The target was a DUF4913 domain-containing protein from Actinomycetes: MTDEDLDDWRDVEPTDQAEAATAGQMVFASVDDFVAERLRYMYARRVGPQNVAQHRWAADWWNYPEAVSRLEALWRSWEHLRLDGPLGMSTWWRDHADYHMAVLLSPEGPFAKSMDRNEGTESLPHRPRPVEVG

The starting design was a 73-residue minibinder: LFDDLPLSAAFRAEAEDLVREFRENRIRFGSPAMEELDFRLFQLQMRVRASGPAGPETAKELFRKFMEYVIAN

A model of the two together, with the target as the first chain:
Amino acid sequence: MTDEDLDDWRDVEPTDQAEAATAGQMVFASVDDFVAERLRYMYARRVGPQNVAQHRWAADWWNYPEAVSRLEALWRSWEHLRLDGPLGMSTWWRDHADYHMAVLLSPEGPFAKSMDRNEGTESLPHRPRPVEVG
Amino acid sequence: LFDDLPLSAAFRAEAEDLVREFRENRIRFGSPAMEELDFRLFQLQMRVRASGPAGPETAKELFRKFMEYVIAN
Repeated sequence: MTDEDLDDWRDVEPTDQAEAATAGQMVFASVDDFVAERLRYMYARRVGPQNVAQHRWAADWWNYPEAVSRLEALWRSWEHLRLDGPLGMSTWWRDHADYHMAVLLSPEGPFAKSMDRNEGTESLPHRPRPVEVG
Repeated sequence: LFDDLPLSAAFRAEAEDLVREFRENRIRFGSPAMEELDFRLFQLQMRVRASGPAGPETAKELFRKFMEYVIAN
């Protein structure tokens, strides 16, 4: 084990919880986190309006119902297929990501009217979702 | 690299091995080799995430720094 499976918690808490039974836990709490923290870097493309690029993306994608539905499907399939090791991720890319991202990035897709473009790198543009200030 | 991240020596060595593998094998974005590399990065990320109170933020920054390097190279 790394230092946690058998006795990793020597000082803090000798609570040897059944950590091996912690199965099925999602990595991302929401599709928002999945897109912001992973997908936008994994599917880097030059994006912009019609005279700037051939692909489209909206930094505020959560305002587009079709995009939300497709991205939620991508997130949930990623959470499932990541457990199948390297072959699971190849399946995710070919059968899920490439298909849905081709629709989303299309100039005739849900982001067709977006004016957003990359800034700096070709990671997909992203605007932080407003959070409630406590 | 990852010099400004609070990584253990072991985690740092693992992360740097992944970068070296990407570079030495001339792995292309979107290739099967990149998919396998991404899976191994993900496994490291989860171990870093579980490593202590700073783990979750460190794991996010590890992935971001790695992928920005990949995109730029």

The binder met the target mainly through two helices. Its helix 2 lay against target V27, R38, W78, R82 and W93, while its helix 3 ran past target E37 and Y41 toward the loop residues A44 and S123. All structures and binding changes described here were predicted by a computational model, not observed in experiments. Each round tested a mutation against the baseline, the best design up to that point.

Round 1 tried F63->L in binder helix 3, where the phenylalanine rested against target E37, R38 and Y41. The model flagged the variant as probably looser than the baseline, so F63 stayed. The complex could not be placed reliably, but leucine may cover this patch less well than a broad, flat ring.

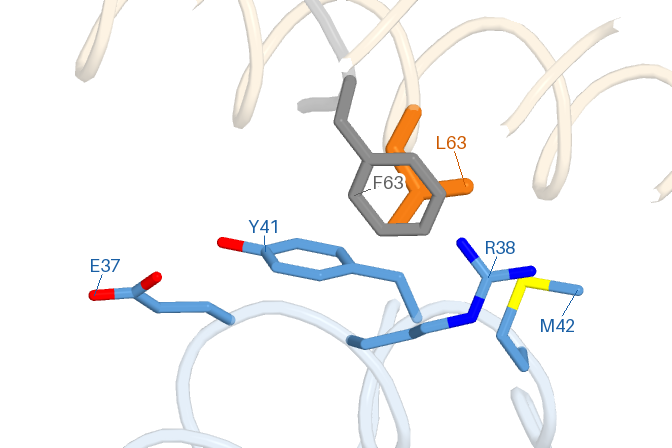
Binder F63->L, with the old side chain in gray, the new one in orange, and target E37, R38, Y41 and M42 in blue. Dashes in these pictures mark polar contacts in a single prediction; some don't hold up in repeat predictions, and the text doesn't count them.

Round 2 made I71->K near the end of helix 3, replacing an isoleucine that touched target Y41, A44 and S123. The model expected binding to hold about level, and I71 was retained. Lysine kept the A44 contact and hydrogen-bonded to target S123 and the backbone of Y41 and Y43. Elsewhere, binder F29 reached target Y43, and binder E68 hydrogen-bonded to target T121. The new bonds may only have repaid the cost of drawing a charged group out of water.

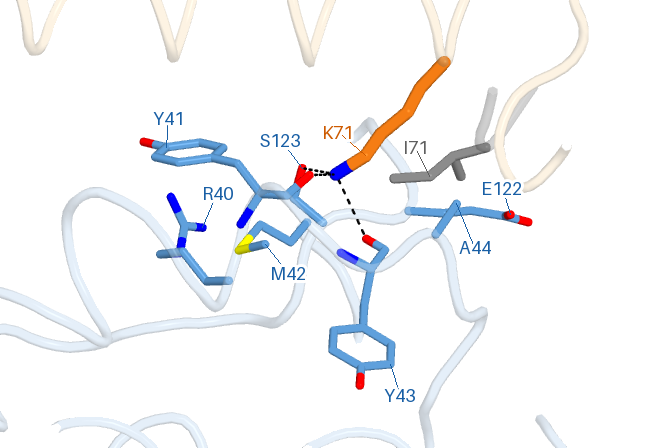
Binder I71->K beside target R40, Y41, M42, Y43, A44, E122 and S123.

In round 3, R49->M replaced a helix 2 arginine that hydrogen-bonded to the backbone of target V27. The predicted interaction lost strength against the baseline, and the mutation was dropped. No dependable structure emerged, though methionine's inability to donate that bond is a plausible cause.

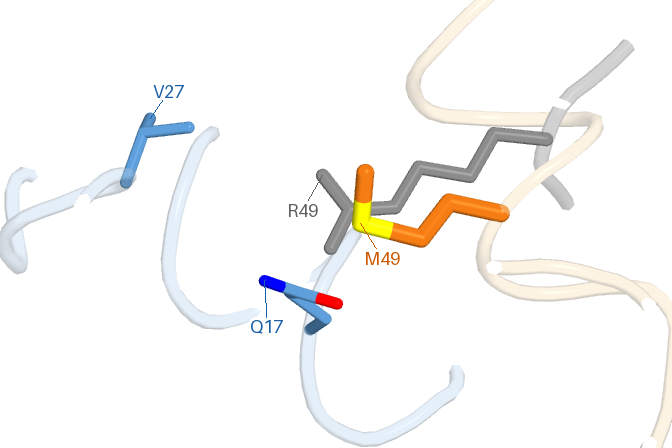
Binder R49->M with target Q17 and V27.

Round 4 returned to the ring lying on target E37, R38 and Y41, with F63->S. The computed verdict was a severely impaired binder. Its contacts were uncertain, but small, polar serine would give up much more nonpolar surface than leucine had, which fits the larger loss.

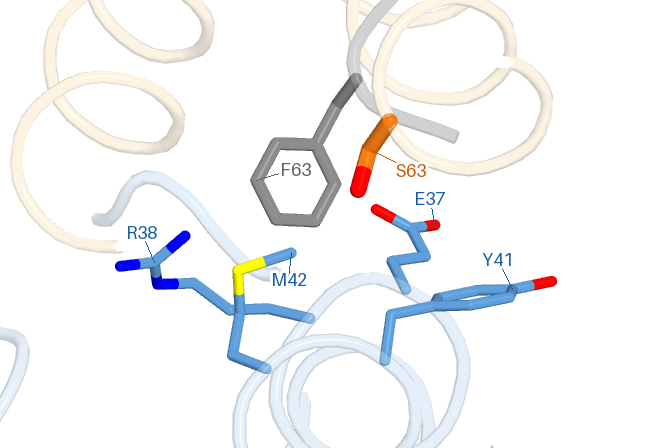
Binder F63->S with target E37, R38, Y41 and M42.

Round 5 reversed a charge in helix 2 with E35->R, where the glutamate leaned on target W93. Once arginine was in the sequence, predicted affinity was much higher, and this became the baseline. R35 still lay against W93 and added a salt bridge to target D98. Binder F39 also gained contact with target M89 and binder F42 with target R38, while binder I71 lost target S123. Arginine probably suited the spot because it could stretch along the tryptophan ring and offer a positive charge to an aspartate that glutamate would repel.

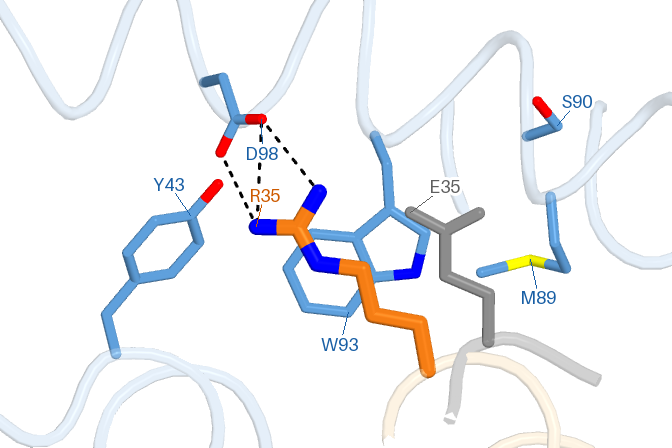
Binder E35->R among target Y43, M89, S90, W93 and D98.

Round 6 tried R35->Q, exchanging the new partner of target W93 and D98 for a neutral amide. It was flagged as probably far looser than the baseline, and R35 stayed. Glutamine kept the W93 contact but had no salt bridge, suggesting that the positive charge itself mattered, beyond the removal of a negative one.

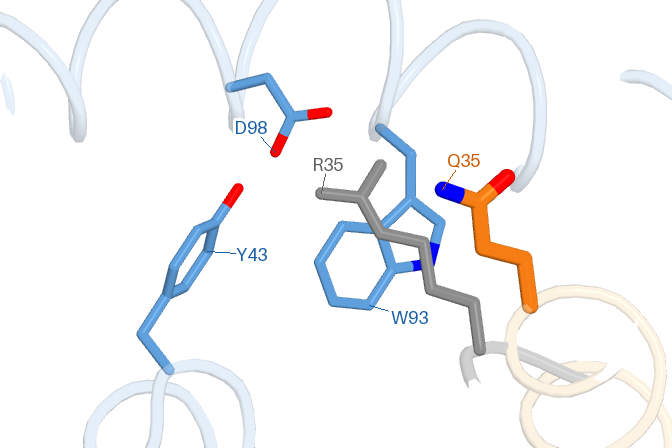
Binder R35->Q with target Y43, W93 and D98.

In round 7, M67->R changed a helix 3 methionine that sat against target Y41. The model expected binding to fall sharply, so M67 remained. With no trustworthy arrangement to inspect, one can only infer that a charged group was a poor substitute for methionine's nonpolar surface here.

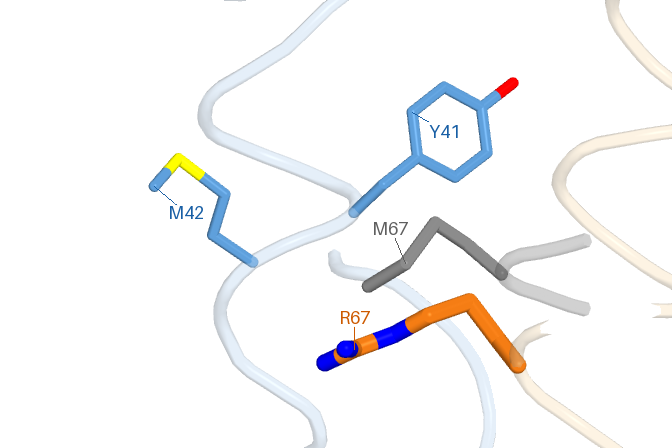
Binder M67->R beside target Y41 and M42.

Round 8 made I71->M, at an isoleucine that now touched target A44 and E122. The modelled interaction lost a great deal of strength, and the baseline stood. The variant's placement was unresolved, but a flexible, unbranched chain may fit these loops less snugly than compact isoleucine.

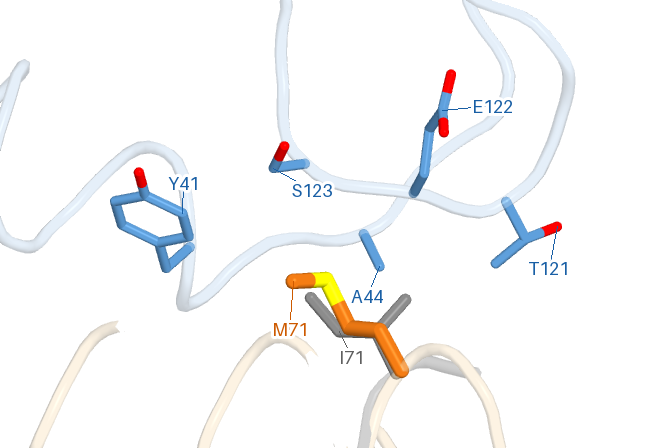
Binder I71->M with target Y41, A44, T121, E122 and S123.

Round 9 used F63->Y to add a hydroxyl to the ring contacting target E37, R38 and Y41. The computed verdict was a greatly improved binder, and Y63 joined R35 in the baseline. Tyrosine preserved those contacts and formed a hydrogen bond to target R38. The likely advantage was gaining a polar interaction without giving up the aromatic packing.

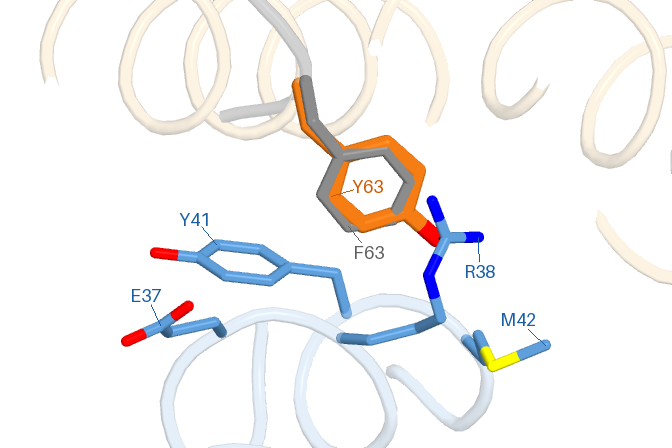
Binder F63->Y with target E37, R38, Y41 and M42.

Round 10 tried Y63->I, replacing the tyrosine that covered target E37, R38 and Y41 and bonded to R38. With isoleucine in place, predicted affinity was much lower, and Y63 was kept. The model did not settle on a binding geometry, but the loss of both ring and hydroxyl could account for the drop.

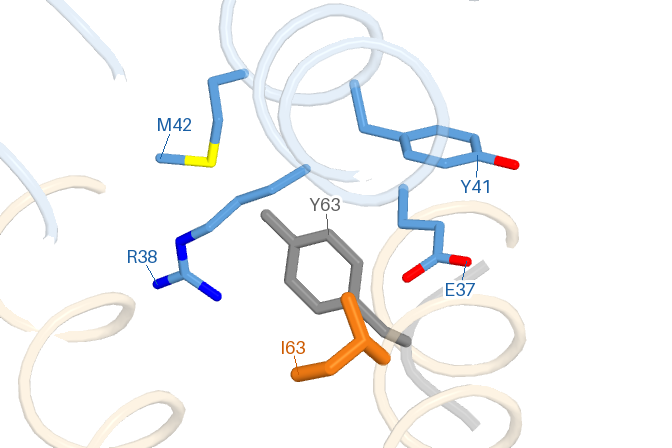
Binder Y63->I with target E37, R38, Y41 and M42.

In round 11, E68->I altered a helix 3 glutamate that only grazed target Y41. The model flagged it as probably looser than the baseline, and it was set aside. Isoleucine made equally slight contact with Y41, so the contacts did not explain the result.

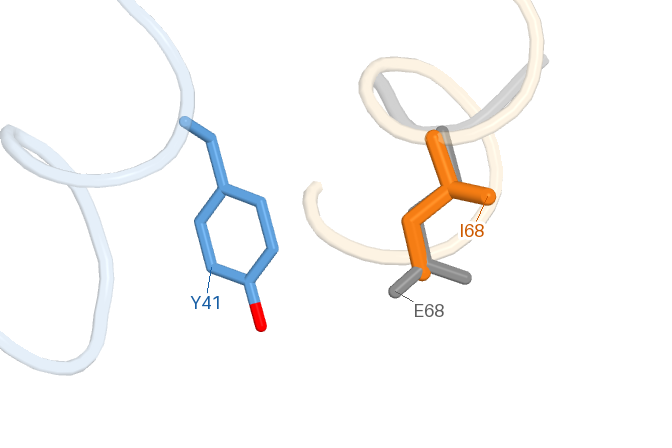
Binder E68->I near target Y41.

Round 12 made Y63->M, putting a flexible chain where tyrosine met target E37, R38 and Y41. Binding was expected to fall steeply, and tyrosine stayed. The new contacts could not be assigned with confidence. Taken with leucine and isoleucine, however, methionine suggested that hydrophobicity alone was not enough at this position.

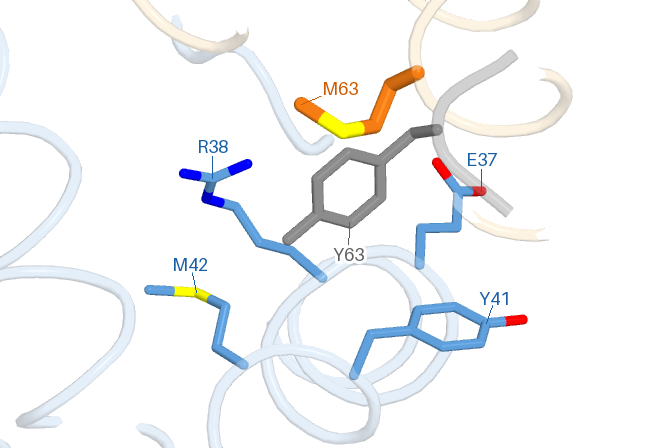
Binder Y63->M with target E37, R38, Y41 and M42.

Round 13 moved to helix 2 with Q45->L, where the baseline glutamine hydrogen-bonded to target R38. The predicted interaction weakened greatly, so Q45 was retained. There was no reliable structure, but leucine cannot accept a hydrogen bond with its side chain and may have left the target arginine short of a polar partner.

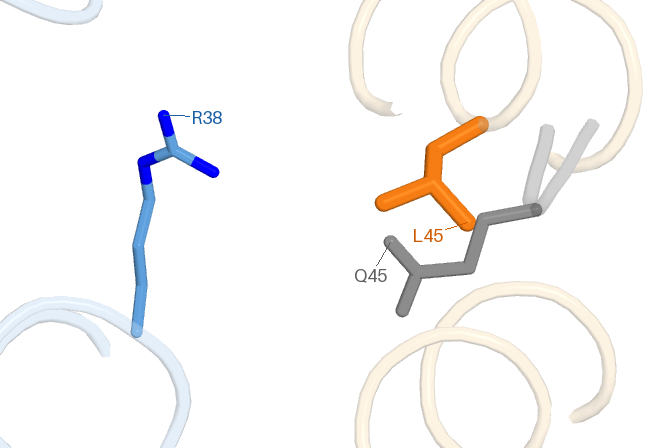
Binder Q45->L beside target R38.

In round 14, M67->A shortened the methionine resting on target Y41. The model's verdict was a strongly impaired binder, and the baseline was unchanged. Alanine still touched Y41, but a methyl group presumably covered much less of the ring. A contact can persist while contributing far less.

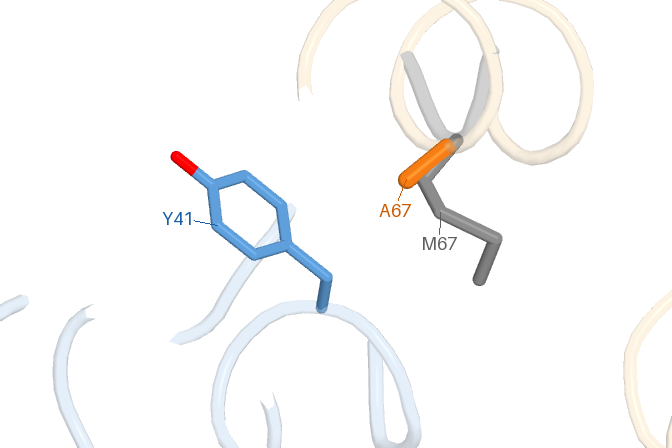
Binder M67->A beside target Y41, with the old binder laid onto the new pose.

Round 15 tried R35->Y, placing an aromatic ring where arginine engaged target W93 and D98. Once tyrosine was present, computed affinity was far lower, and R35 remained. Y35 lay against W93 without the salt bridge, while binder Y63 lost contact with target E37 and binder I71 with target E122. As with glutamine, touching the tryptophan apparently could not make up for the missing charge pair.

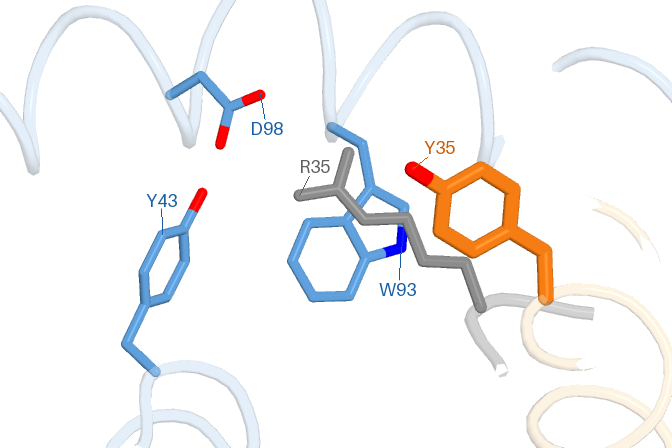
Binder R35->Y with target Y43, W93 and D98.

Round 16 made I71->L, at an isoleucine by then nestled among target Y41, A44, T121 and E122. It was flagged as probably much looser than the baseline and was not kept. Leucine held on to A44 and reached target S123, but lost the others. Because these side chains are isomers, the position of the branch probably mattered more than size.

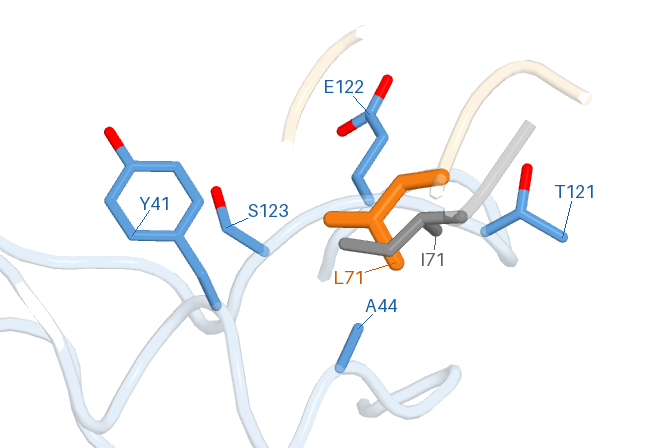
Binder I71->L with target Y41, A44, T121, E122 and S123.

Round 17 tried M46->F in helix 2, where methionine pressed against target V27. The model expected binding to fall, and M46 stayed. Phenylalanine also touched V27, while binder I71 lost its contact with target E122. The rigid ring may have shifted the binder, though the contacts gave no clear explanation.

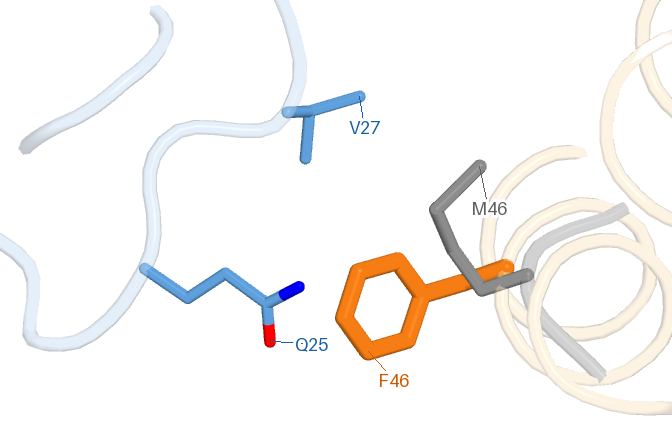
Binder M46->F beside target Q25 and V27.

The best design overall carried E35->R and Y63 from F63->Y, and was predicted to bind far better than the start, with a confidently modelled interface: LFDDLPLSAAFRAEAEDLVREFRENRIRFGSPAMRELDFRLFQLQMRVRASGPAGPETAKELYRKFMEYVIAN

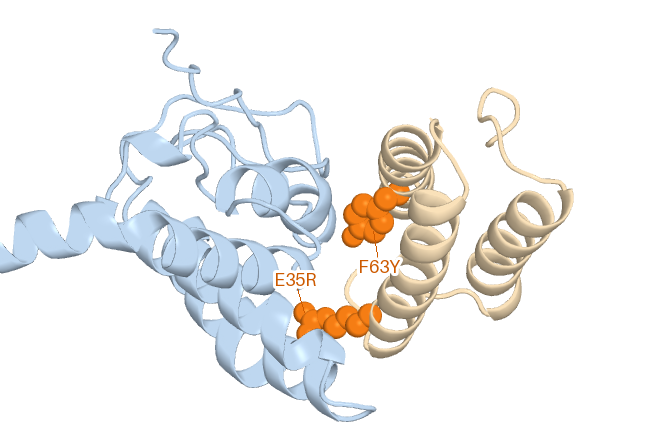
The final complex, with the target in pale blue, the binder in pale orange, and the side chains from E35->R and F63->Y as orange spheres.

For this target, the predictions favored side chains that combined packing with a well-placed polar group. Binder position 35 did best with arginine, lying on target W93 and pairing with D98. Position 63 did best with tyrosine, covering target E37, R38 and Y41 while hydrogen-bonding to R38. That same target arginine also engaged binder Q45 and D38, and binder R49 bonded to the backbone of target V27.

Around these, the model preferred methionine at binder positions 46 and 67, against target V27 and Y41 respectively, and isoleucine at 71, where lysine did about as well. Binder F29, F39, F42 and R64 supplied further packing, and K60 formed a salt bridge with target E37, but these, like D38, were never varied.

The predictions argued against acidic or neutral residues at binder position 35, non-aromatic ones at 63, and nonpolar replacements at 45, 49 or 68. They also disfavored phenylalanine at 46, alanine or arginine at 67, and even the seemingly conservative leucine or methionine at 71.